Client: My target site is chemically awkward. A greasy patch with an exposed tryptophan sits among several arginines, so a binder must satisfy oil and positive charge side by side. The target is a helix-turn-helix domain protein from Planctomycetia, and the binder is a nanobody, which reaches it mostly through its three CDR loops.
The target's sequence: MQNQARSNVLLVNAREAATMLAVSPRKLWAMTFEETPSLPYVRCGRLVRYSPNDLRRWIDVQRKGGDNDE
The starting nanobody's sequence: EVQLLESGGGLVQAGDSLRLSCAASGRTDDVFAMGWFRQAPGKEREFVAAIDLFGGSTYYADSVKGRFTISRDNAKNTVYLQMNSLKPEDTAIYYCAAQDADDFVVSLEPDEYDYWGQGTQVTVSS

Backbone model:
């Protein structure tokens, strides 16, 4: 059910996050910095990192045809 | 893999202009940044300029600000370095380098760049 990356790490880099979402690194960049709703990220110093839990919550916001809390 | 091919180097006089090109080929979709480093005889490779290929931000070493301009042509997978007001201290081998999209941060450090060209000689005589 869950993949290995989620069970073992708190944050992933941009390449890993792009792979997890099945998008290109350029698309991930656009999702993070240009598109709305923005993909949440964490700055570790200058580095951009992603929480797998935040990615899952973001997916719920994107979902079409599912139930809403409203 | 990504391959980088530099061109445009040469011998010019102080005050002249020169334009370097770097054509990227291979798996270029994963390249976040491209830039230029230079190495003069007996010195370490130093940062010159870089451009973020996703967002378009540009970065310059203090020694070249106002004289050099980095730009890109995404359709040709090519980055250019326009070098104006050249000085003898700009004499060096200029290397194109490319950085993968791991961190979305343009690095000024050569050891953070994953792919390198063979270099092109720029010589500025007085």
């Amino acid at each position: 059910m869950q993949n290995q990356a989620r069970s073992n790490v708190l944050l992933v880099n941009a390449r890993e996050a792009a792979t997890m979402l099945a998008v290109s690194p350029r698309k991930l960049w656009a999702m993070t910095f240009e598109e709305t709703p923005s993909l949440p990220y964490v700055r570790c110093g200058r580095l951009v990192r992603y929480s797998p839990n935040d990615l899952r919550r973001w997916i719920d916001v994107q979902r079409k045809g599912g139930d809403n809390d409203e | 893999e990504v391959q980088l091919l530099e061109s445009g180097g040469g011998l010019v006089q102080a005050g002249d202009s020169l334009r370097l090109s770097c054509a990227a080929s291979g798996r270029t979709d994963d390249v976040f940044a491209m830039g230029w480093f230079r190495q003069a005889p007996g010195k370490e490779r130093e940062f010159v300029a870089a451009i973020d290929l996703f967002g378009g931000s540009t970065y310059y070493a203090d020694s070249v600000k106002g004289r050099f301009t980095i730009s890109r042509d995404n359709a040709k997978n090519t980055v250019y370095l326009q070098m104006n007001s050249l000085k003898p201290e700009d004499t060096a081998i200029y290397y194109c380098a490319a950085q993968d999209a791991d961190d979305f941060v343009v690095s000024l450090e050569p050891d953070e760049y994953d792919y390198w060209g063979q270099g092109t000689q720029v010589t500025v005589s007085s």

Consultant: One caution first: nobody has made or tested any of these proteins, so the structures and the binding effects alike are computed. The starting design is the first incumbent. Each variant is compared with the incumbent of its moment and replaces it only if predicted to bind better.

Client: Let's begin in CDR2. The binder's Phe54 lies against the target's Pro25, Arg26 and Trp29. With Phe54→Asn, would the binder hold the target more firmly?

Consultant: No, far less firmly, by prediction, so the incumbent stays. The model finds no docking arrangement it can trust, which leaves no new contacts to read. Asparagine is small and polar, and it probably cannot replace the broad aromatic face that phenylalanine offers to tryptophan and proline.

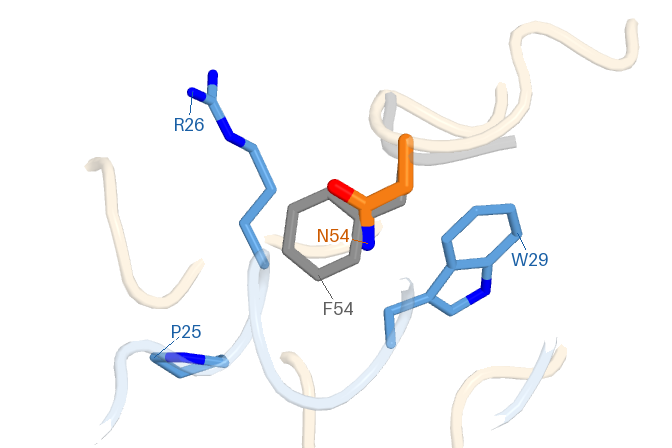
Phe54→Asn beside the target's Pro25, Arg26 and Trp29, with the old side chain in gray, the new one in orange and the target's residues in blue. Only one of the repeated predictions is pictured each time, with dashes for its possible hydrogen bonds; the description keeps to bonds found in a majority of the models.

Client: In CDR3, the binder's Asp100 forms a salt bridge with the target's Arg15. How would Asp100→Asn change the engagement?

Consultant: It leaves predicted engagement about unchanged, and the incumbent stays. Asn100 still rests against Arg15, but without the charge pairing. The binder's Asp30 and Asp102 also pair with that arginine in the incumbent, so one acid fewer may matter little.

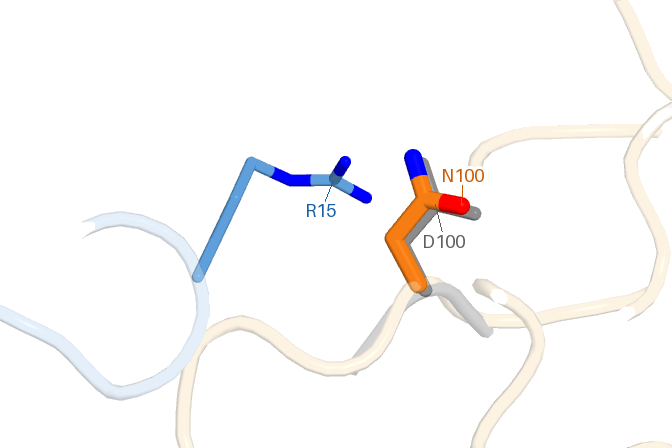
Asp100→Asn next to the target's Arg15.

Client: Further along CDR3, the binder's Phe104 packs against the target's Ala14, Leu28, Trp29 and Val48. Is Phe104→Ile a good idea or a bad one for binding?

Consultant: A bad idea; predicted binding drops, and the incumbent is kept. Ile104 still touches Ala14, Trp29 and Val48 and picks up Phe33, but it loses Leu28. The neighboring Asp103 also loses its backbone hydrogen bond with Val48. Isoleucine is greasy but not aromatic, so it probably covers this pocket less well.

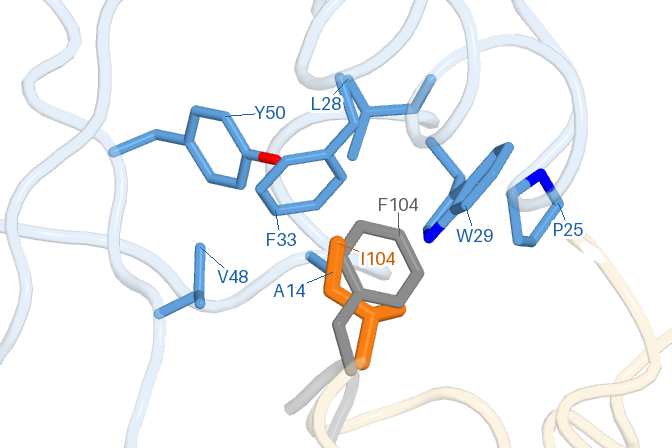
Phe104→Ile among the target's Ala14, Leu28, Trp29, Phe33 and Val48.

Client: Back to the binder's Phe54, against Pro25, Arg26 and Trp29 of the target. Would Phe54→Leu, which stays greasy, damage the interface?

Consultant: Yes, binding likely suffers, and by a large margin; the incumbent stands. Again the model gives no dependable pose, so there are no contacts to compare. Since leucine is hydrophobic too, the likely shortfall is the flat aromatic ring rather than greasiness as such.

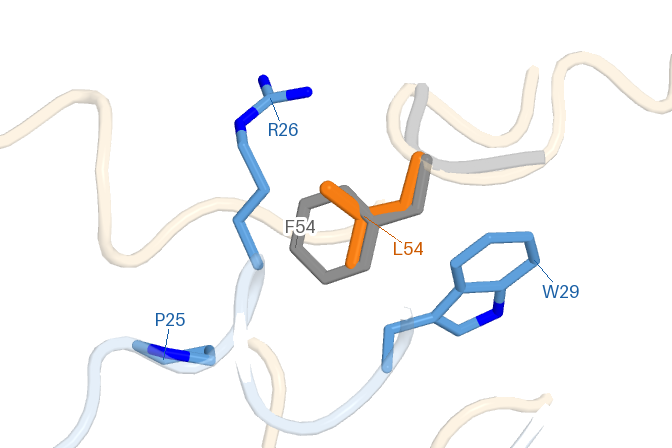
Phe54→Leu facing the target's Pro25, Arg26 and Trp29.

Client: The binder's Asp102, in CDR3, has a salt bridge with the target's Arg15 and a backbone-to-backbone hydrogen bond with Ala14. True or false: Asp102→Ile makes a weaker binder?

Consultant: False; predicted binding barely shifts, and the incumbent remains. Ile102 keeps the backbone bond with Ala14, adds one with Arg15 and packs against that arginine. Yet the salt bridge from the binder's Asp30 to Arg15 disappears, as does Asp103's backbone bond with Val48. Perhaps the new packing and backbone bonding offset the lost charge pairs.

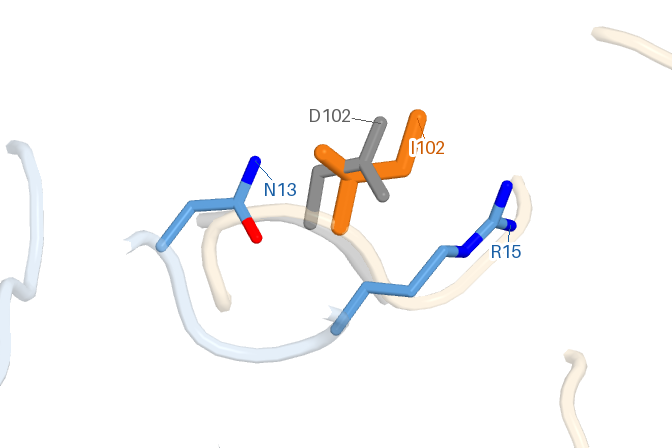
Asp102→Ile near the target's Asn13 and Arg15.

Client: Next to Phe104 sits the binder's Val105, still in CDR3, which packs against the target's Arg46. Would Val105→Glu make the binder hold on more firmly?

Consultant: Yes, more firmly, by prediction, so this variant becomes the incumbent. Glu105 still packs against Arg46 and now forms a salt bridge with the target's Arg43, while the binder's Phe104 gains contact with Tyr50. A negative charge plausibly suits an edge this rich in arginine.

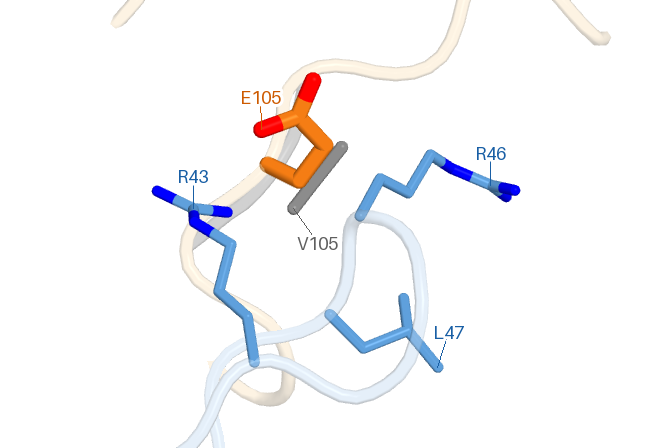
Val105→Glu by the target's Arg43, Arg46 and Leu47.

Client: With Glu105 in place, the binder's Asp100 makes only slight contact with the target's Arg15. How would Asp100→Leu change the engagement?

Consultant: It strengthens predicted engagement, and Leu100 is carried forward alongside Glu105. Leu100 packs against Arg15, and the binder's Phe32 now reaches the target's Trp29, though Glu105 gives up its salt bridge with Arg43. Leucine can probably lie along the nonpolar part of arginine's long side chain, which would make a charge at this position dispensable.

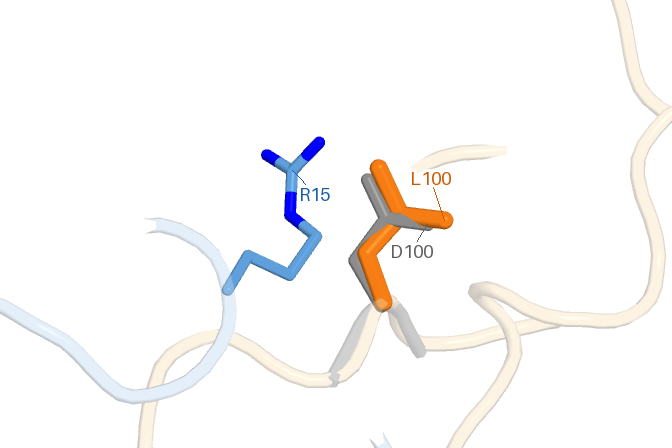
Asp100→Leu against the target's Arg15.

Client: And a larger aromatic in CDR2? The binder's Phe54 still covers Pro25, Arg26 and Trp29 of the target. Phe54→Trp: good or bad for binding?

Consultant: Bad; predicted affinity falls a long way, and the incumbent holds. Trp54 touches the same three residues, and the binder's Asp30 and Phe104 gain contacts with Pro25 and Phe33. But Phe32 leaves Trp29, Leu100 leaves Arg15, and Ala101 loses a backbone hydrogen bond with Arg15. The bulkier ring may fit only by disturbing its neighbors.

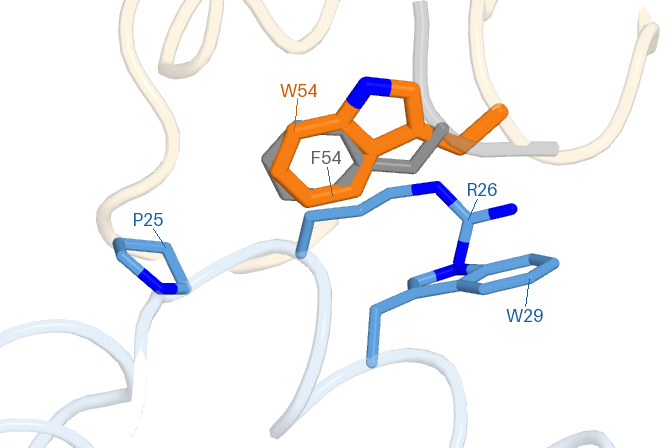
Phe54→Trp at the target's Pro25, Arg26 and Trp29.

Client: The binder's Asp103, in CDR3, packs against the target's Leu47, shares a backbone-to-backbone hydrogen bond with Val48 and has a salt bridge with Arg49. Would Asp103→Thr damage the interface?

Consultant: Yes, binding likely suffers, so the incumbent stays. Thr103 packs against Arg46 and Leu47, and its backbone bonds to Arg43. The salt bridge with Arg49 is gone. Elsewhere, Asp30 pairs with Arg15 and Asp102 takes up a backbone bond with Val48, but Phe32, Leu100 and Ala101 lose the same contacts as in the previous variant. Threonine carries no charge to answer Arg49, which is the likeliest reason.

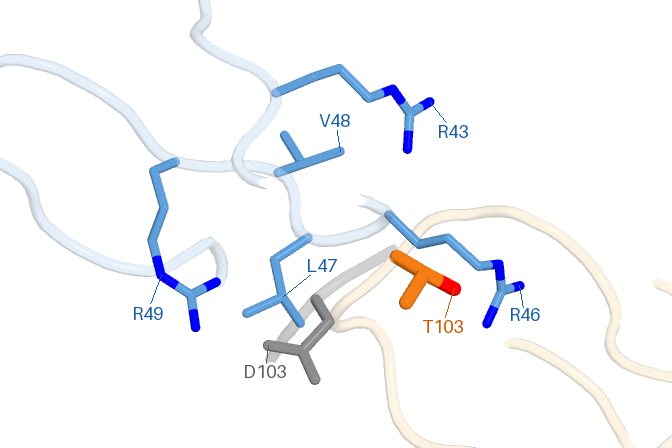
Asp103→Thr with the target's Arg43, Arg46, Leu47, Val48 and Arg49.

Client: The binder's Asp52, in CDR2, has only a glancing contact with the target's Trp29. True or false: Asp52→Arg makes a weaker binder?

Consultant: False; it is predicted to become a stronger one. Arg52 joins Leu100 and Glu105 in the new incumbent. It packs against Trp29, where aspartate made little contact. A long, positively charged side chain can plausibly lie well against an electron-rich aromatic ring.

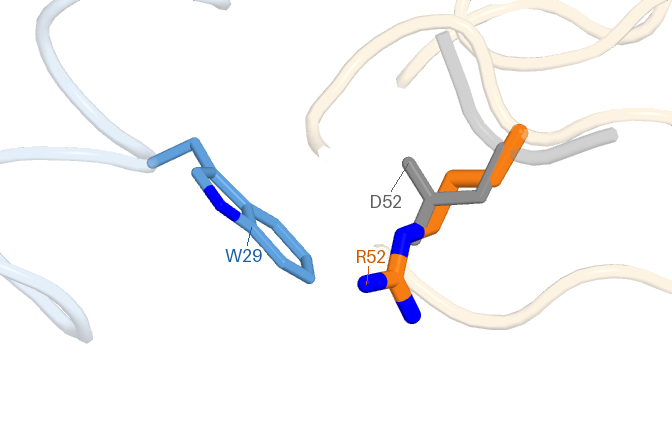
Asp52→Arg beside the target's Trp29.

Client: Arg52 of the binder now packs against the target's Trp29. Would Arg52→Phe, ring against ring, hold the target more firmly?

Consultant: No, much less firmly, by prediction, and Arg52 is retained. Phe52 also packs against Trp29, so that contact alone doesn't secure the binding. The binder's Phe32 leaves Trp29, Asp30 shifts from Arg15 to Pro25, and Asp103 loses its backbone bond with Val48. Phenylalanine lacks arginine's charge and flexibility, which may be why it suits this spot less well.

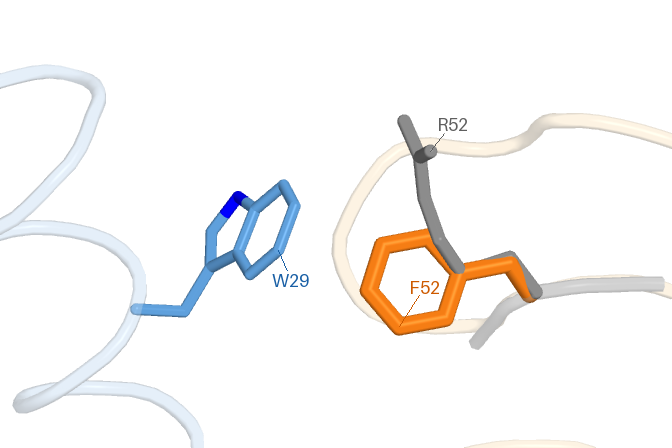
Arg52→Phe at the target's Trp29.

Client: If arginine can sit against that tryptophan from position 52, what about position 54? The binder's Phe54 covers Pro25, Arg26 and Trp29. How would Phe54→Arg change engagement?

Consultant: It weakens predicted engagement severely, so the incumbent is unchanged. The model offers no trustworthy pose. This position also faces the target's Arg26, so a second positive charge probably meets repulsion as well as giving up the aromatic ring.

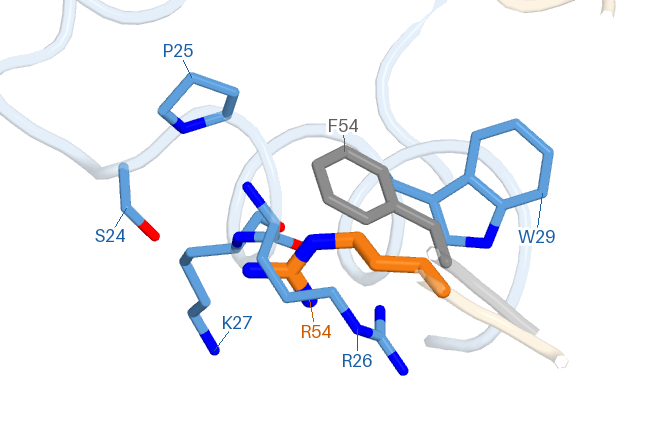
Phe54→Arg, laid onto the earlier design's pose, near the target's Pro25, Arg26 and Trp29.

Client: The binder's Phe104 now touches the target's Ala14, Leu28, Trp29, Val48 and Tyr50. Is Phe104→Trp good or bad for binding?

Consultant: Bad; predicted binding drops sharply, and the incumbent stays. On paper Trp104 gains: it keeps the first four, adds Pro25 and Phe33, and hydrogen-bonds to Tyr50. However, Asp30 leaves Arg15, and Ala101 and Asp103 lose backbone bonds with Arg15 and Val48. The extra bulk may strain the surrounding loop contacts, but the contact list doesn't prove it.

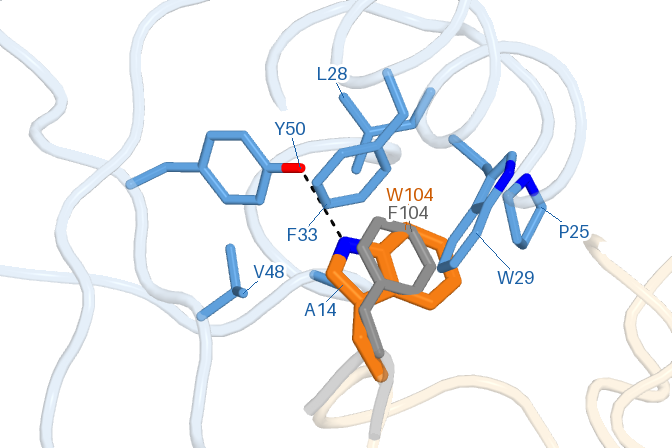
Phe104→Trp among the target's Pro25, Leu28, Trp29, Phe33 and Tyr50.

Client: In CDR1, the binder's Phe32 packs against the target's Trp29. Would Phe32→Val damage the interface?

Consultant: Yes, predicted binding suffers heavily, and Phe32 is kept. Val32 has no steady contact with the target. Asp30, Leu100 and Ala101 lose contacts with Arg15 too, while Phe104 gains Phe33. Valine is probably too small to reach Trp29 as the aromatic ring does.

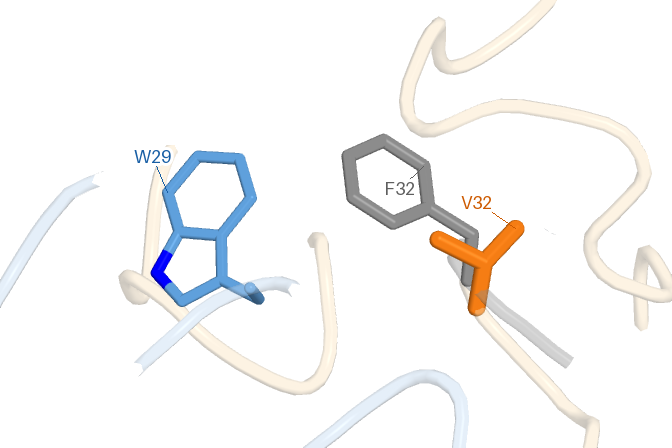
Phe32→Val near the target's Trp29.

Client: Back to the binder's Phe104, with Ala14, Leu28, Trp29, Val48 and Tyr50 of the target around it. True or false: Phe104→Leu makes a weaker binder?

Consultant: True; it is predicted to be far weaker, and the incumbent stands. Leu104 keeps Ala14, Trp29 and Val48 but loses Leu28 and Tyr50. As with isoleucine here, a greasy side chain without a ring seems to fill the pocket incompletely.

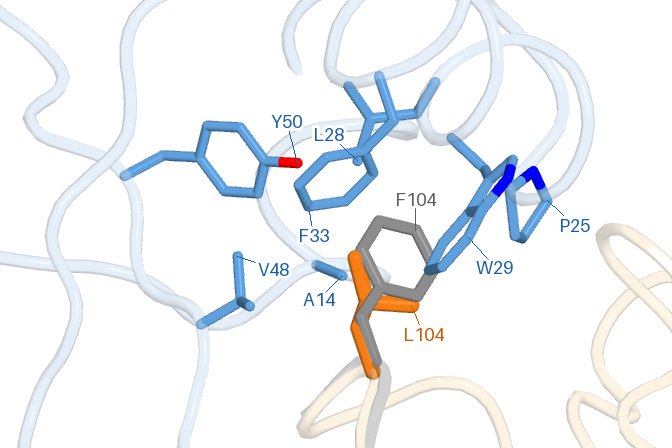
Phe104→Leu among the target's Ala14, Leu28, Trp29, Val48 and Tyr50.

Client: The binder's Ala101, in CDR3, packs against the target's Pro25 and has a backbone-to-backbone hydrogen bond with Arg15. Would Ala101→Tyr give a firmer hold?

Consultant: No, a far looser one, by prediction, so alanine stays. No reliable pose emerges. Alanine is tiny and tyrosine is large, so the likely problem is lack of room at a point where the loop runs close to the target.

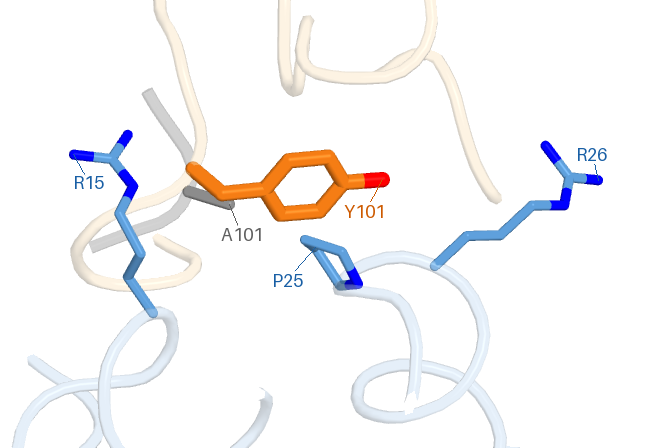
Ala101→Tyr by the target's Arg15, Pro25 and Arg26.

Client: Once more to the binder's Phe54, on Pro25, Arg26 and Trp29 of the target. How would Phe54→Lys change the engagement?

Consultant: It weakens it greatly, the model predicts, and the incumbent is untouched. There is no dependable pose here either. Like arginine, lysine brings positive charge towards Arg26 and has no ring to offer, a likely double penalty.

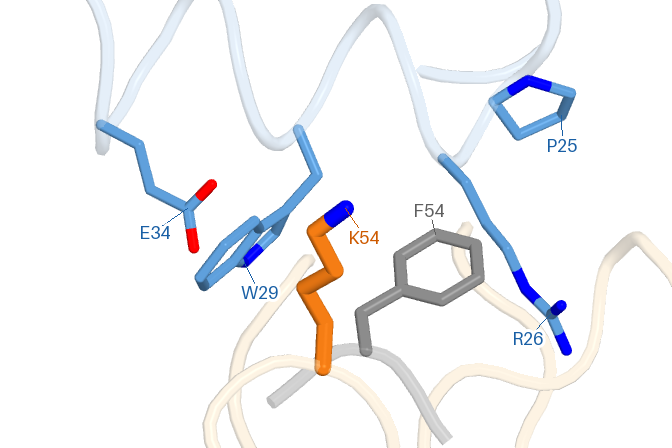
Phe54→Lys near the target's Pro25, Arg26, Trp29 and Glu34.

Client: And the binder's Arg52, packed on the target's Trp29: is Arg52→Trp a good or bad idea?

Consultant: A bad one; predicted affinity falls steeply, and Arg52 remains. Trp52 still packs against Trp29, while Asp103 loses its backbone bond with Val48. As with phenylalanine, an uncharged, rigid ring seems a poor stand-in for arginine, though the contacts don't fully explain so large a drop.

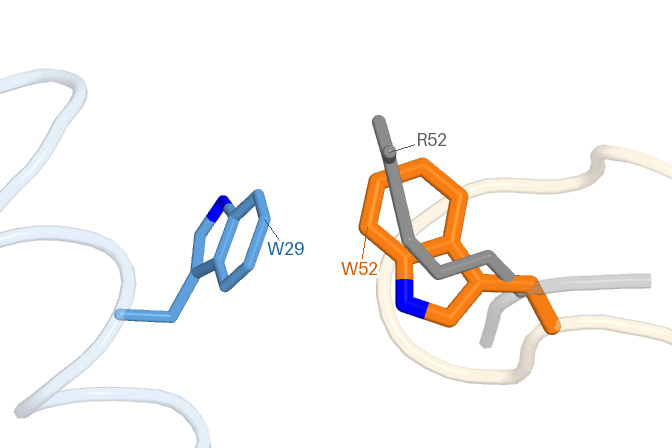
Arg52→Trp against the target's Trp29.

Client: So which design comes out on top?

Consultant: The incumbent carrying Val105→Glu, Asp100→Leu and Asp52→Arg. It is predicted to bind far better than the starting design, and its modelled interface is confident. In that final model, Glu105 pairs with the target's Arg46.
The final nanobody's sequence: EVQLLESGGGLVQAGDSLRLSCAASGRTDDVFAMGWFRQAPGKEREFVAAIRLFGGSTYYADSVKGRFTISRDNAKNTVYLQMNSLKPEDTAIYYCAAQLADDFEVSLEPDEYDYWGQGTQVTVSS

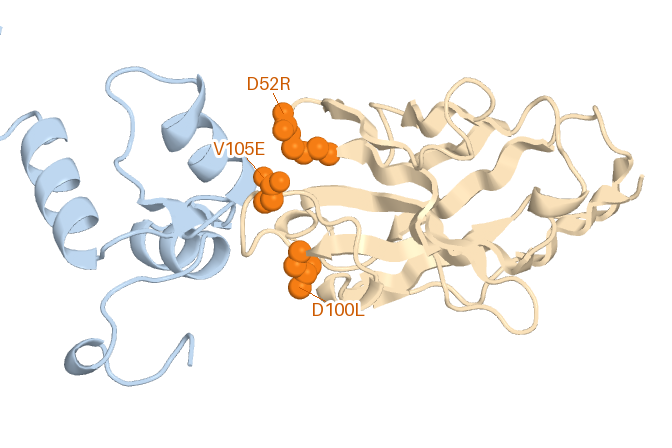
The whole final complex, with the target in pale blue, the binder in pale orange and the side chains changed from the start as orange spheres.

Client: What, then, does this target want from a binder?

Consultant: The predictions favor an aromatic core with well-placed charge around it. Binder positions 54 and 104 want phenylalanine: smaller or nonaromatic side chains fare worse, and so does the larger tryptophan. Position 54 also tolerates neither lysine nor arginine. Position 32 favors phenylalanine over valine, to reach the target's Trp29.

At position 52, arginine is preferred to aspartate, phenylalanine and tryptophan, so touching Trp29 is not enough by itself. Position 101 wants to stay small, at least when the alternative is tyrosine.

Towards the target's arginines, acids help in some places and not others. Glutamate at 105 and aspartate at 103 are favored over the one alternative tried at each. At 100, leucine is preferred, while asparagine did about as well as the original aspartate. At 102, isoleucine roughly matched aspartate, so an acid there looks optional, although that was judged only in the starting design.

What to avoid, then, is swapping out the phenylalanines, crowding the loop at 101, or counting contacts as proof: several variants kept or gained contacts and were still predicted to bind much worse.